Designing a minibinder against a MaoC family dehydratase

The target is a MaoC family dehydratase from Lactobacillales.

Target sequence: MKMKDNAIWLGECEVGDSYVSDTYEVTEEEIIAFAKQYDPQYFHTDPEKAKDSFFKGLASSGWLTAAIMMKLQVASNPFGFDLVGVEVKLEWPSPTRAGDILHIRTEIKDIKMSRSKPNQGILTVETITKNQKDEVRMVMQNKILGFTRPK

Starting binder sequence: SKYNEKDIVEAFINDLRRKLAESDDPEAVLEEALALVDRVYKSKAEAGINLSPKGTRELVKERHREIVAAQ

Computed backbone of the complex, before any changes:
Amino acid sequence: MKMKDNAIWLGECEVGDSYVSDTYEVTEEEIIAFAKQYDPQYFHTDPEKAKDSFFKGLASSGWLTAAIMMKLQVASNPFGFDLVGVEVKLEWPSPTRAGDILHIRTEIKDIKMSRSKPNQGILTVETITKNQKDEVRMVMQNKILGFTRPK
Amino acid sequence: SKYNEKDIVEAFINDLRRKLAESDDPEAVLEEALALVDRVYKSKAEAGINLSPKGTRELVKERHREIVAAQ
Repeated sequence: MKMKDNAIWLGECEVGDSYVSDTYEVTEEEIIAFAKQYDPQYFHTDPEKAKDSFFKGLASSGWLTAAIMMKLQVASNPFGFDLVGVEVKLEWPSPTRAGDILHIRTEIKDIKMSRSKPNQGILTVETITKNQKDEVRMVMQNKILGFTRPK
Repeated sequence: SKYNEKDIVEAFINDLRRKLAESDDPEAVLEEALALVDRVYKSKAEAGINLSPKGTRELVKERHREIVAAQ
């Protein structure tokens, strides 16, 4: 696949365009390791104690889910311009679990051309993170800077 | 609510394509890709989602042949 050779620029895409990532397999060890360093709540670090928690079992930190989503997004990014986020909203409808095999789908929801800067604009995209059982683990709405093709 | 296989099947193919570009052993990559499919469908079955991996396995094999032949 010639991903970079076929890069997409502002003015070459439209609302409704979408793309899908490859996969990412989440392990228990990864959940615990991330949580010990960045989100050390007991229901993210201790599988046995987590059984009595709100999550009723070990759950990934939502921030690990977000980090995995960014890795998948970088790997599947079709755009020729650098990914520079302006604004983000995150929702976690359900917790990521060990054994999840994640993928993302990103869809362009809006395109606003700059009135003052003729070669750039703002893309609003929605990214949905799902596991192999079609369970939604995260929804992101992101506004990113977009640029027209250099010439 | 409803099980949608379209996106995860596309994700399997994207994963296959990437690994084939990075590897000098296309048969090992195919074996890994089919093992991934089998793990996913086993996980679905354990959760009560009874879907056959057969169609997805055949698609992965077909795309593997096409990608390797184009190299």

Every structure and every effect on binding described here is predicted by computation, and none has been measured at the bench.

1. The starting design serves as the template, which stays in use until a variant improves on it. The first replacement is S43T, in binder helix 2, where the serine rests against target Q132 and hydrogen bonds to it. The change is predicted to diminish binding. Threonine keeps the hydrogen bond but loses the packing, perhaps because its branched side chain cannot settle as closely.

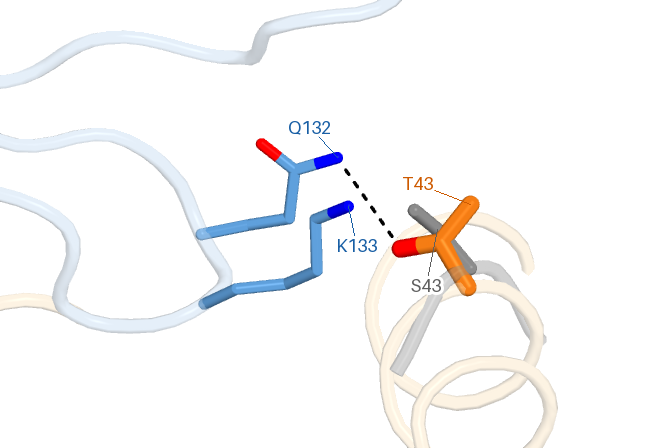
S43T beside target Q132 and K133, with the old side chain in gray, the new one in orange and target residues in blue. Dashes in these pictures mark polar contacts in a single prediction; the discussion ignores those that don't recur across predictions.

2. K44E reverses the charge of the next residue along, a lysine that hydrogen bonds to the backbone of target Q132. The predicted loss is large, and the binder can no longer be placed reliably. Glutamate cannot donate a hydrogen bond, and its negative charge is probably unwelcome beside a backbone carbonyl.

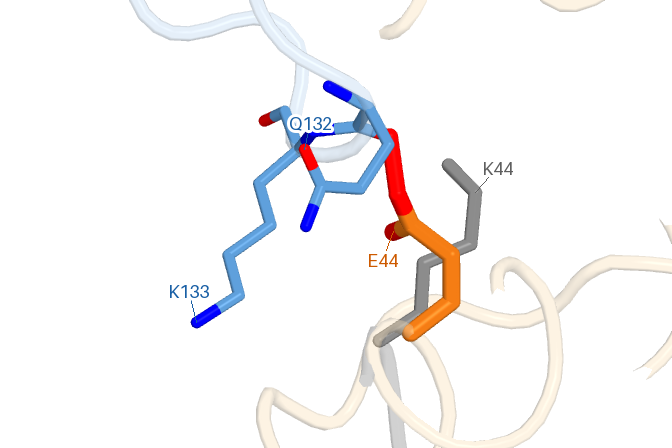
K44E with target Q132 and K133.

3. In helix 1, binder D7 lies against target V20 and R105 and forms a salt bridge with the arginine. Making the replacement D7F gives a predicted loss. The ring still touches both residues, but that contact apparently does not make up for the missing charge pair.

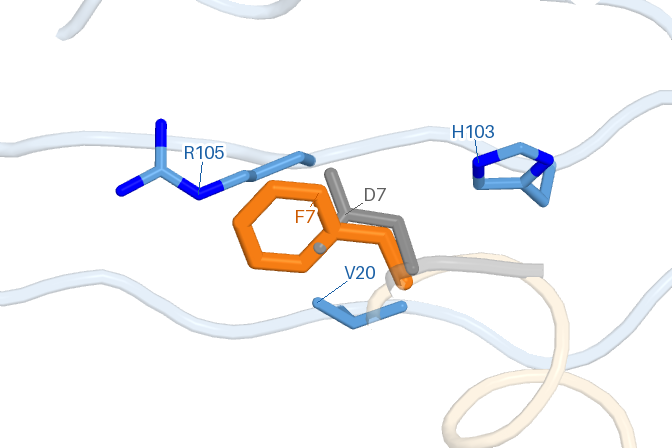
D7F near target V20, H103 and R105.

4. D7K puts a positive charge in place of the same aspartate, the partner of target R105. This is predicted to diminish binding sharply, and no dependable model of the complex emerges. Lysine likely adds repulsion from the arginine to the loss of the salt bridge, which would explain why it fares worse than phenylalanine.

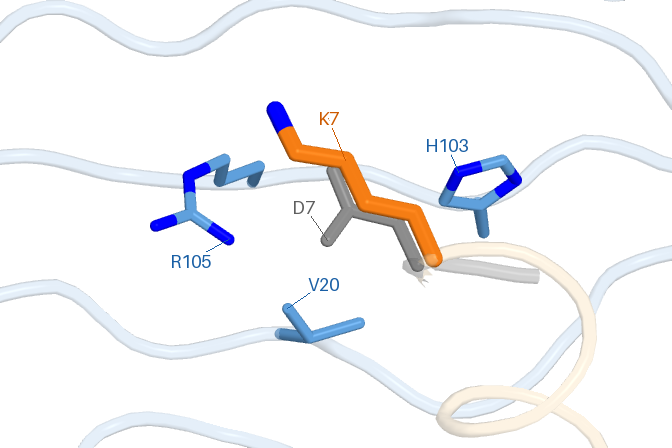
D7K laid onto the template's pose, with target V20, H103 and R105.

5. E10H exchanges a helix 1 glutamate that leans on target V20 for histidine. The result is a predicted loss. Histidine still reaches the valine, and binder N14 even adds packing against target S21, so the contacts do not explain the decline.

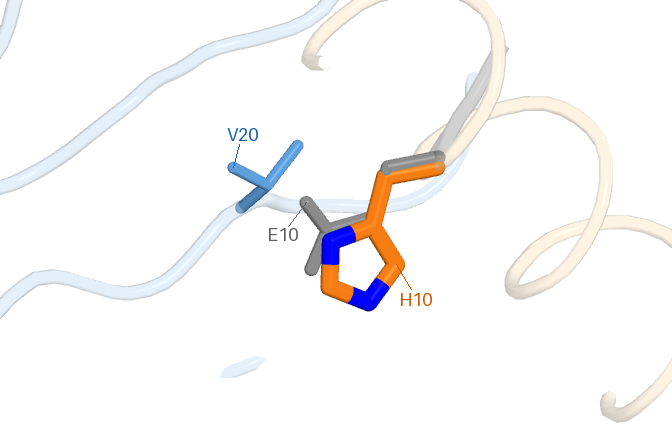
E10H next to target V20.

6. This trial combines R39H in helix 2 with I49W in the following loop. The arginine forms a salt bridge with target E25, and the isoleucine touches target K133. Together they bring a large predicted loss, leaving the binding mode uncertain. A short, mostly neutral histidine may fail to hold the glutamate, and tryptophan may be too bulky, but the two effects cannot be separated.

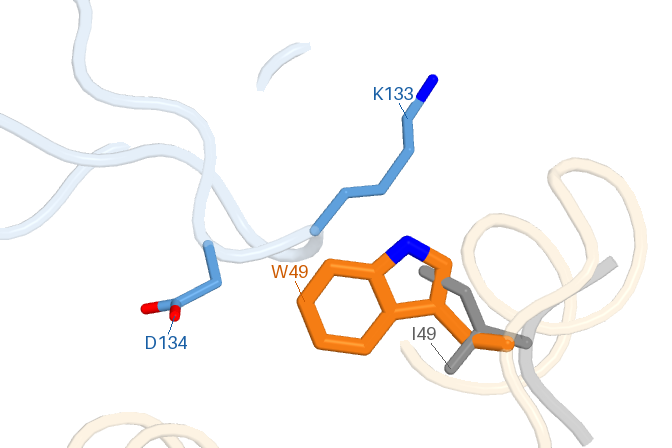
I49W superimposed on the template's pose, near target K133 and D134.

7. Binder N14, in helix 1, hydrogen bonds to the backbone of target V20 and S21 and sits against D22. Its replacement N14T is predicted to diminish binding. Threonine touches target S21 and D22 without making the backbone bonds, and binder A11 loses contact with target D22. The longer reach of the asparagine amide seems to be what suits this stretch of backbone.

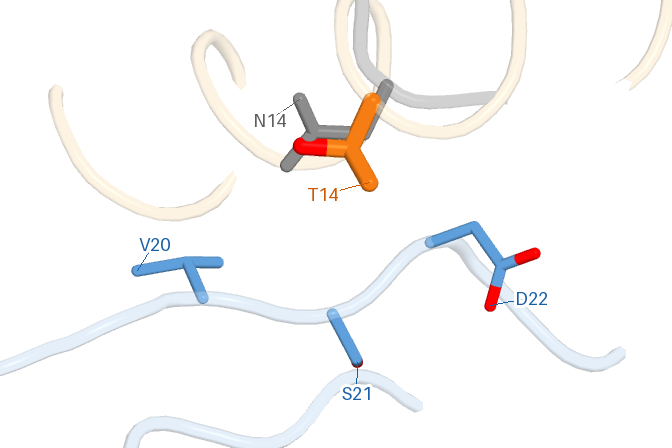
N14T alongside target V20, S21 and D22.

8. E10D shortens the side chain resting on target V20, while R39Q removes the charge that pairs with target E25. A predicted loss follows. The aspartate keeps the valine contact, and the glutamine hydrogen bonds to target E25 and touches I101, while binder I49 comes away from target K133. Trading a salt bridge for a neutral hydrogen bond is a plausible cost, although E10D may contribute.

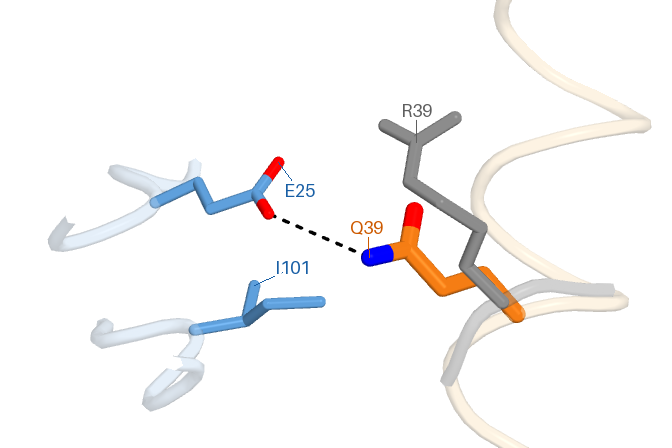
R39Q with target E25 and I101.

9. A11Q lengthens a helix 1 alanine whose methyl group meets target D22 and H103. Here the predicted loss is large, and there is no trustworthy placement of the binder. The helix probably runs so close to the target at this point that a glutamine has nowhere to go.

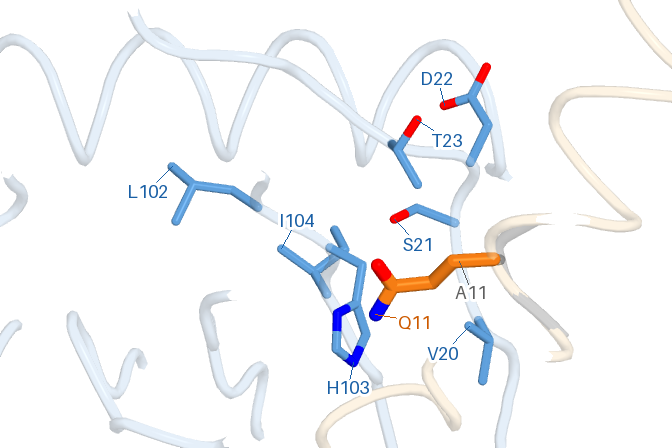
A11Q laid onto the template's pose, among target residues including V20, D22, T23 and H103.

10. I8L and D15T are made together in helix 1. The isoleucine contacts target H103 and Q132, and the aspartate lies against target D22, another acid. The pair is predicted to boost binding, and this variant becomes the template. Leucine keeps the same partners, while threonine hydrogen bonds to both the backbone and the side chain of target T23. Exchanging charge repulsion for hydrogen bonds is the likeliest explanation, though neither replacement is tested alone.

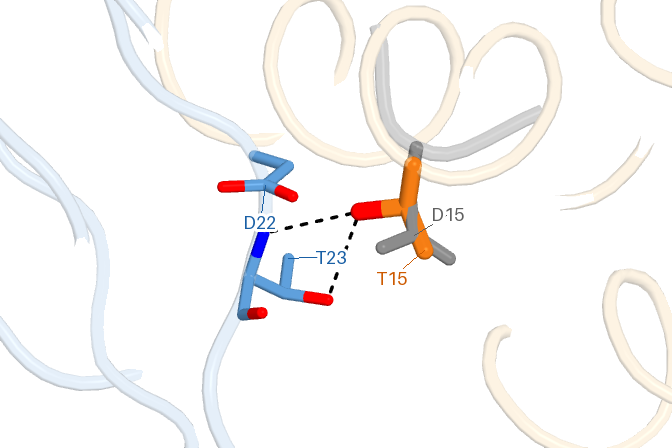
D15T beside target D22 and T23.

11. On the new template, L36I and A47L alter helix 2, where the leucine touches target I101 and the alanine touches target K133. They are predicted to diminish binding greatly, and the model does not settle on a credible complex. Branching near the backbone at position 36 or extra bulk at 47 could each disturb how the helix sits.

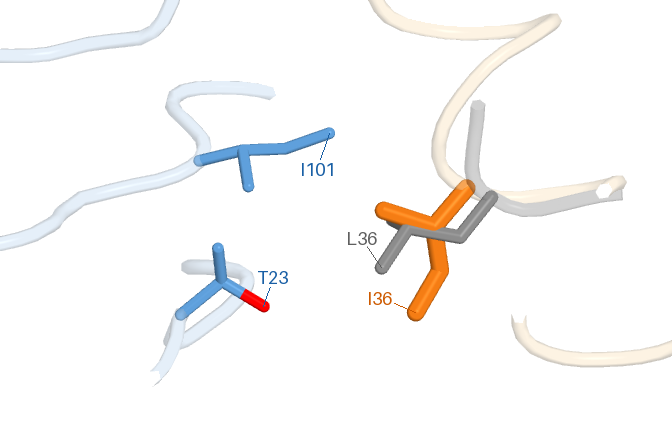
L36I near target T23 and I101.

12. D7N neutralizes the partner of target R105, and L36K puts a charge where leucine meets target I101. The outcome is a large predicted loss, with no reliable contacts to inspect. Giving up the salt bridge and setting a lysine against a hydrophobic side chain may both take a toll.

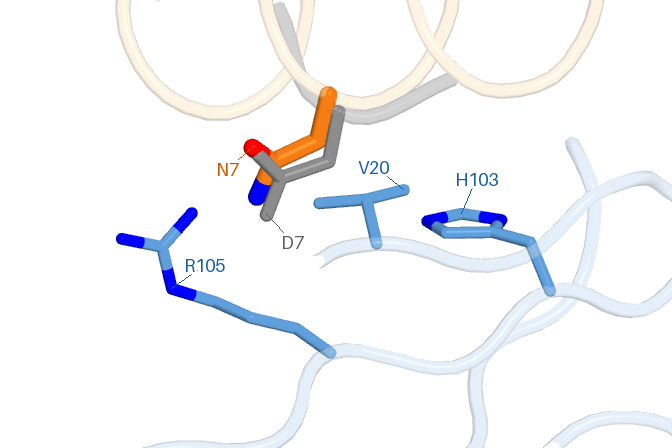
D7N overlaid on the template's pose, with target V20, H103 and R105.

13. L8T shrinks the leucine lying on target H103 and Q132, and R18Q replaces the helix 1 arginine that pairs with target D22. This combination is predicted to diminish binding severely, and the binder's position becomes uncertain. Helix 1 presumably loses packing at one point and charge attraction at another, in unknown proportions.

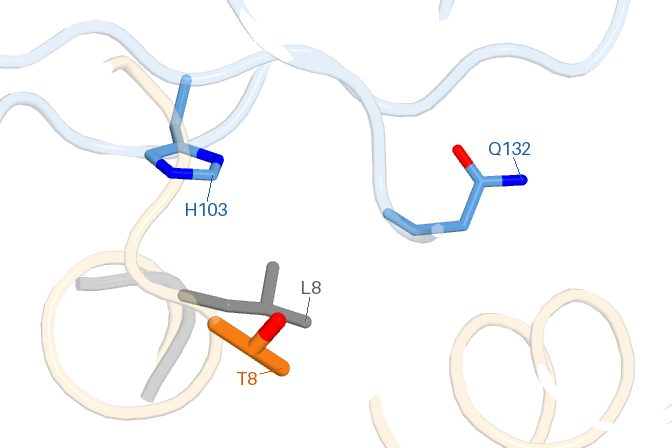
L8T laid onto the template's pose, beside target H103 and Q132.

14. With L36E and R39M, helix 2 gives up the leucine on target I101 and the arginine paired with target E25. The exchange yields a predicted loss. The new glutamate hydrogen bonds to target T23, and methionine takes up contact with target I101. In helix 1, binder R18 gains packing on target D22 as A11 and N14 lose it, and binder N14 drops its bond to the target S21 backbone. The missing salt bridge and these shifts seem to outweigh the new contacts.

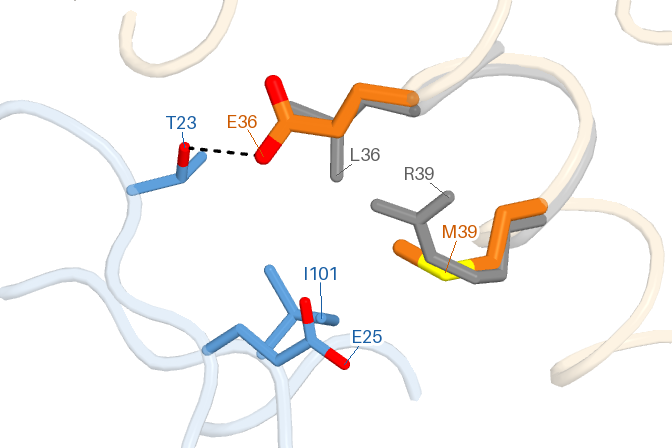
L36E and R39M with target T23, E25 and I101.

15. K44L substitutes a hydrophobic side chain for the lysine that touches target Q132 and bonds to its backbone. Predicted binding is essentially unchanged, so the template keeps its lysine. Leucine lies against target Q132 and K133, and binder I49 loses its contact with the latter. Binder Y3 now bonds to the target Q132 backbone and touches K133 and D134, which may compensate. The lysine thus appears dispensable, suggesting that K44E suffers mainly from its negative charge.

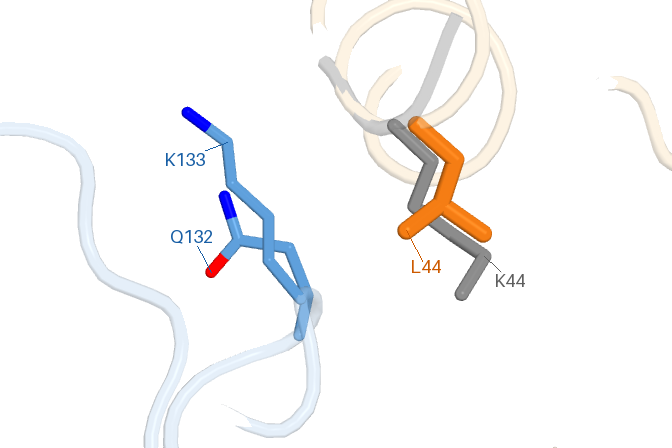
K44L next to target Q132 and K133.

16. L8A trims the side chain on target H103 and Q132 to a methyl, and R18V removes the salt bridge to target D22. A large predicted loss results, without a convincing bound arrangement. As in trial 13, weakening both positions at once probably leaves helix 1 with too little grip.

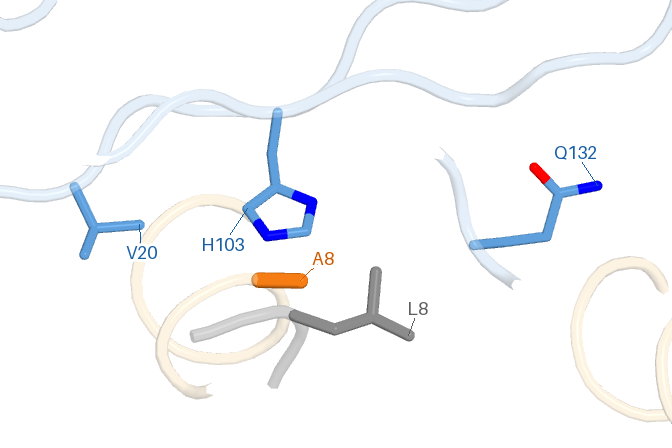
L8A superimposed on the template's pose, with target V20, H103 and Q132.

17. L8A, again removing the leucine on target H103 and Q132, is now paired with E10Q at the contact with target V20. These are predicted to diminish binding. Alanine only grazes target H103, glutamine stays on the valine, and target D22 gains packing from binder R18 while losing it from A11. The smaller side chain at position 8 is the likely cost. Since the decline is milder than in trial 16, R18V probably does additional damage there.

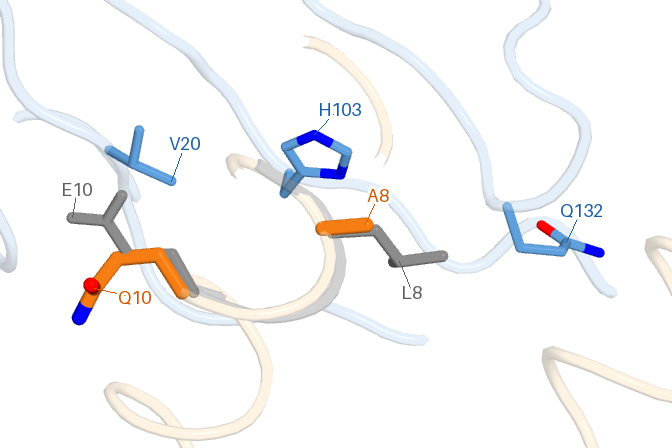
L8A and E10Q near target V20, H103 and Q132.

18. F12L swaps a helix 1 phenylalanine that touches target T23 for a smaller hydrophobic residue. It brings a predicted gain and is carried into the template. Leucine keeps the threonine contact, and new packing appears between binder R18 and target D22 and between binder L36 and target E25. Removing the ring may let both helices sit more snugly.

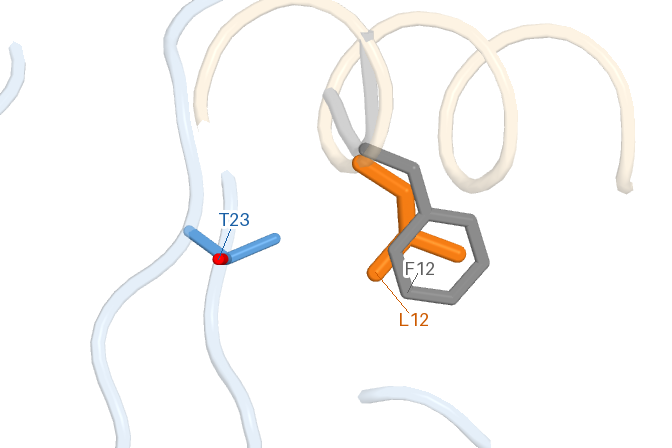
F12L beside target T23.

19. S52D, in a binder loop, and G55E, in helix 3, add acids at positions with no consistent contact with the target. There is no appreciable change in predicted binding, and the template stands. Neither new side chain engages the target steadily, which is presumably why the added charge matters so little.

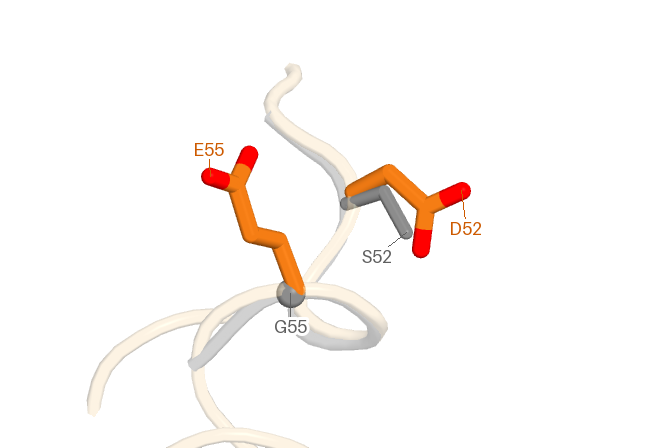
S52D and G55E on the binder, with no target residue near enough to draw.

The best design is the template from trial 18, carrying I8L, F12L and D15T. It shows a large predicted gain over the start, and its interface is modelled with confidence.

Final binder sequence: SKYNEKDLVEALINTLRRKLAESDDPEAVLEEALALVDRVYKSKAEAGINLSPKGTRELVKERHREIVAAQ

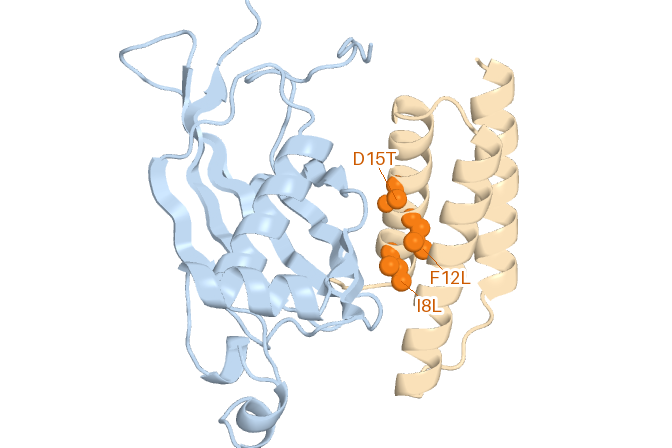
The whole final complex, with the target in pale blue, the binder in pale orange and the side chains that differ from the start as orange spheres.

The predictions favor a binder whose first helix matches the target's charges and exposed backbone. That means aspartate at 7 for target R105, arginine at 18 for target D22, and asparagine at 14 for the backbone of target V20 and S21. Position 15 appears best served by a neutral hydrogen bonding residue, with threonine engaging target T23. Fit matters between these polar contacts: alanine at 11, a side chain of leucine's size at 8 against target H103 and Q132, and leucine in preference to phenylalanine at 12. Glutamate remains the choice at 10, for reasons the contacts leave unclear.

On the second helix, the predictions favor leucine at 36 and the unvaried V40 over target I101, arginine at 39 for target E25, and serine at 43 for target Q132. Position 44 accepts lysine or leucine, while binder A47 and I49 cover target K133. The clearest things to avoid are a positive charge at 7, a negative charge at 44 and bulk at 11. An acid at 15 and larger residues at 47 or 49 also look unfavorable, though that evidence comes only from paired replacements.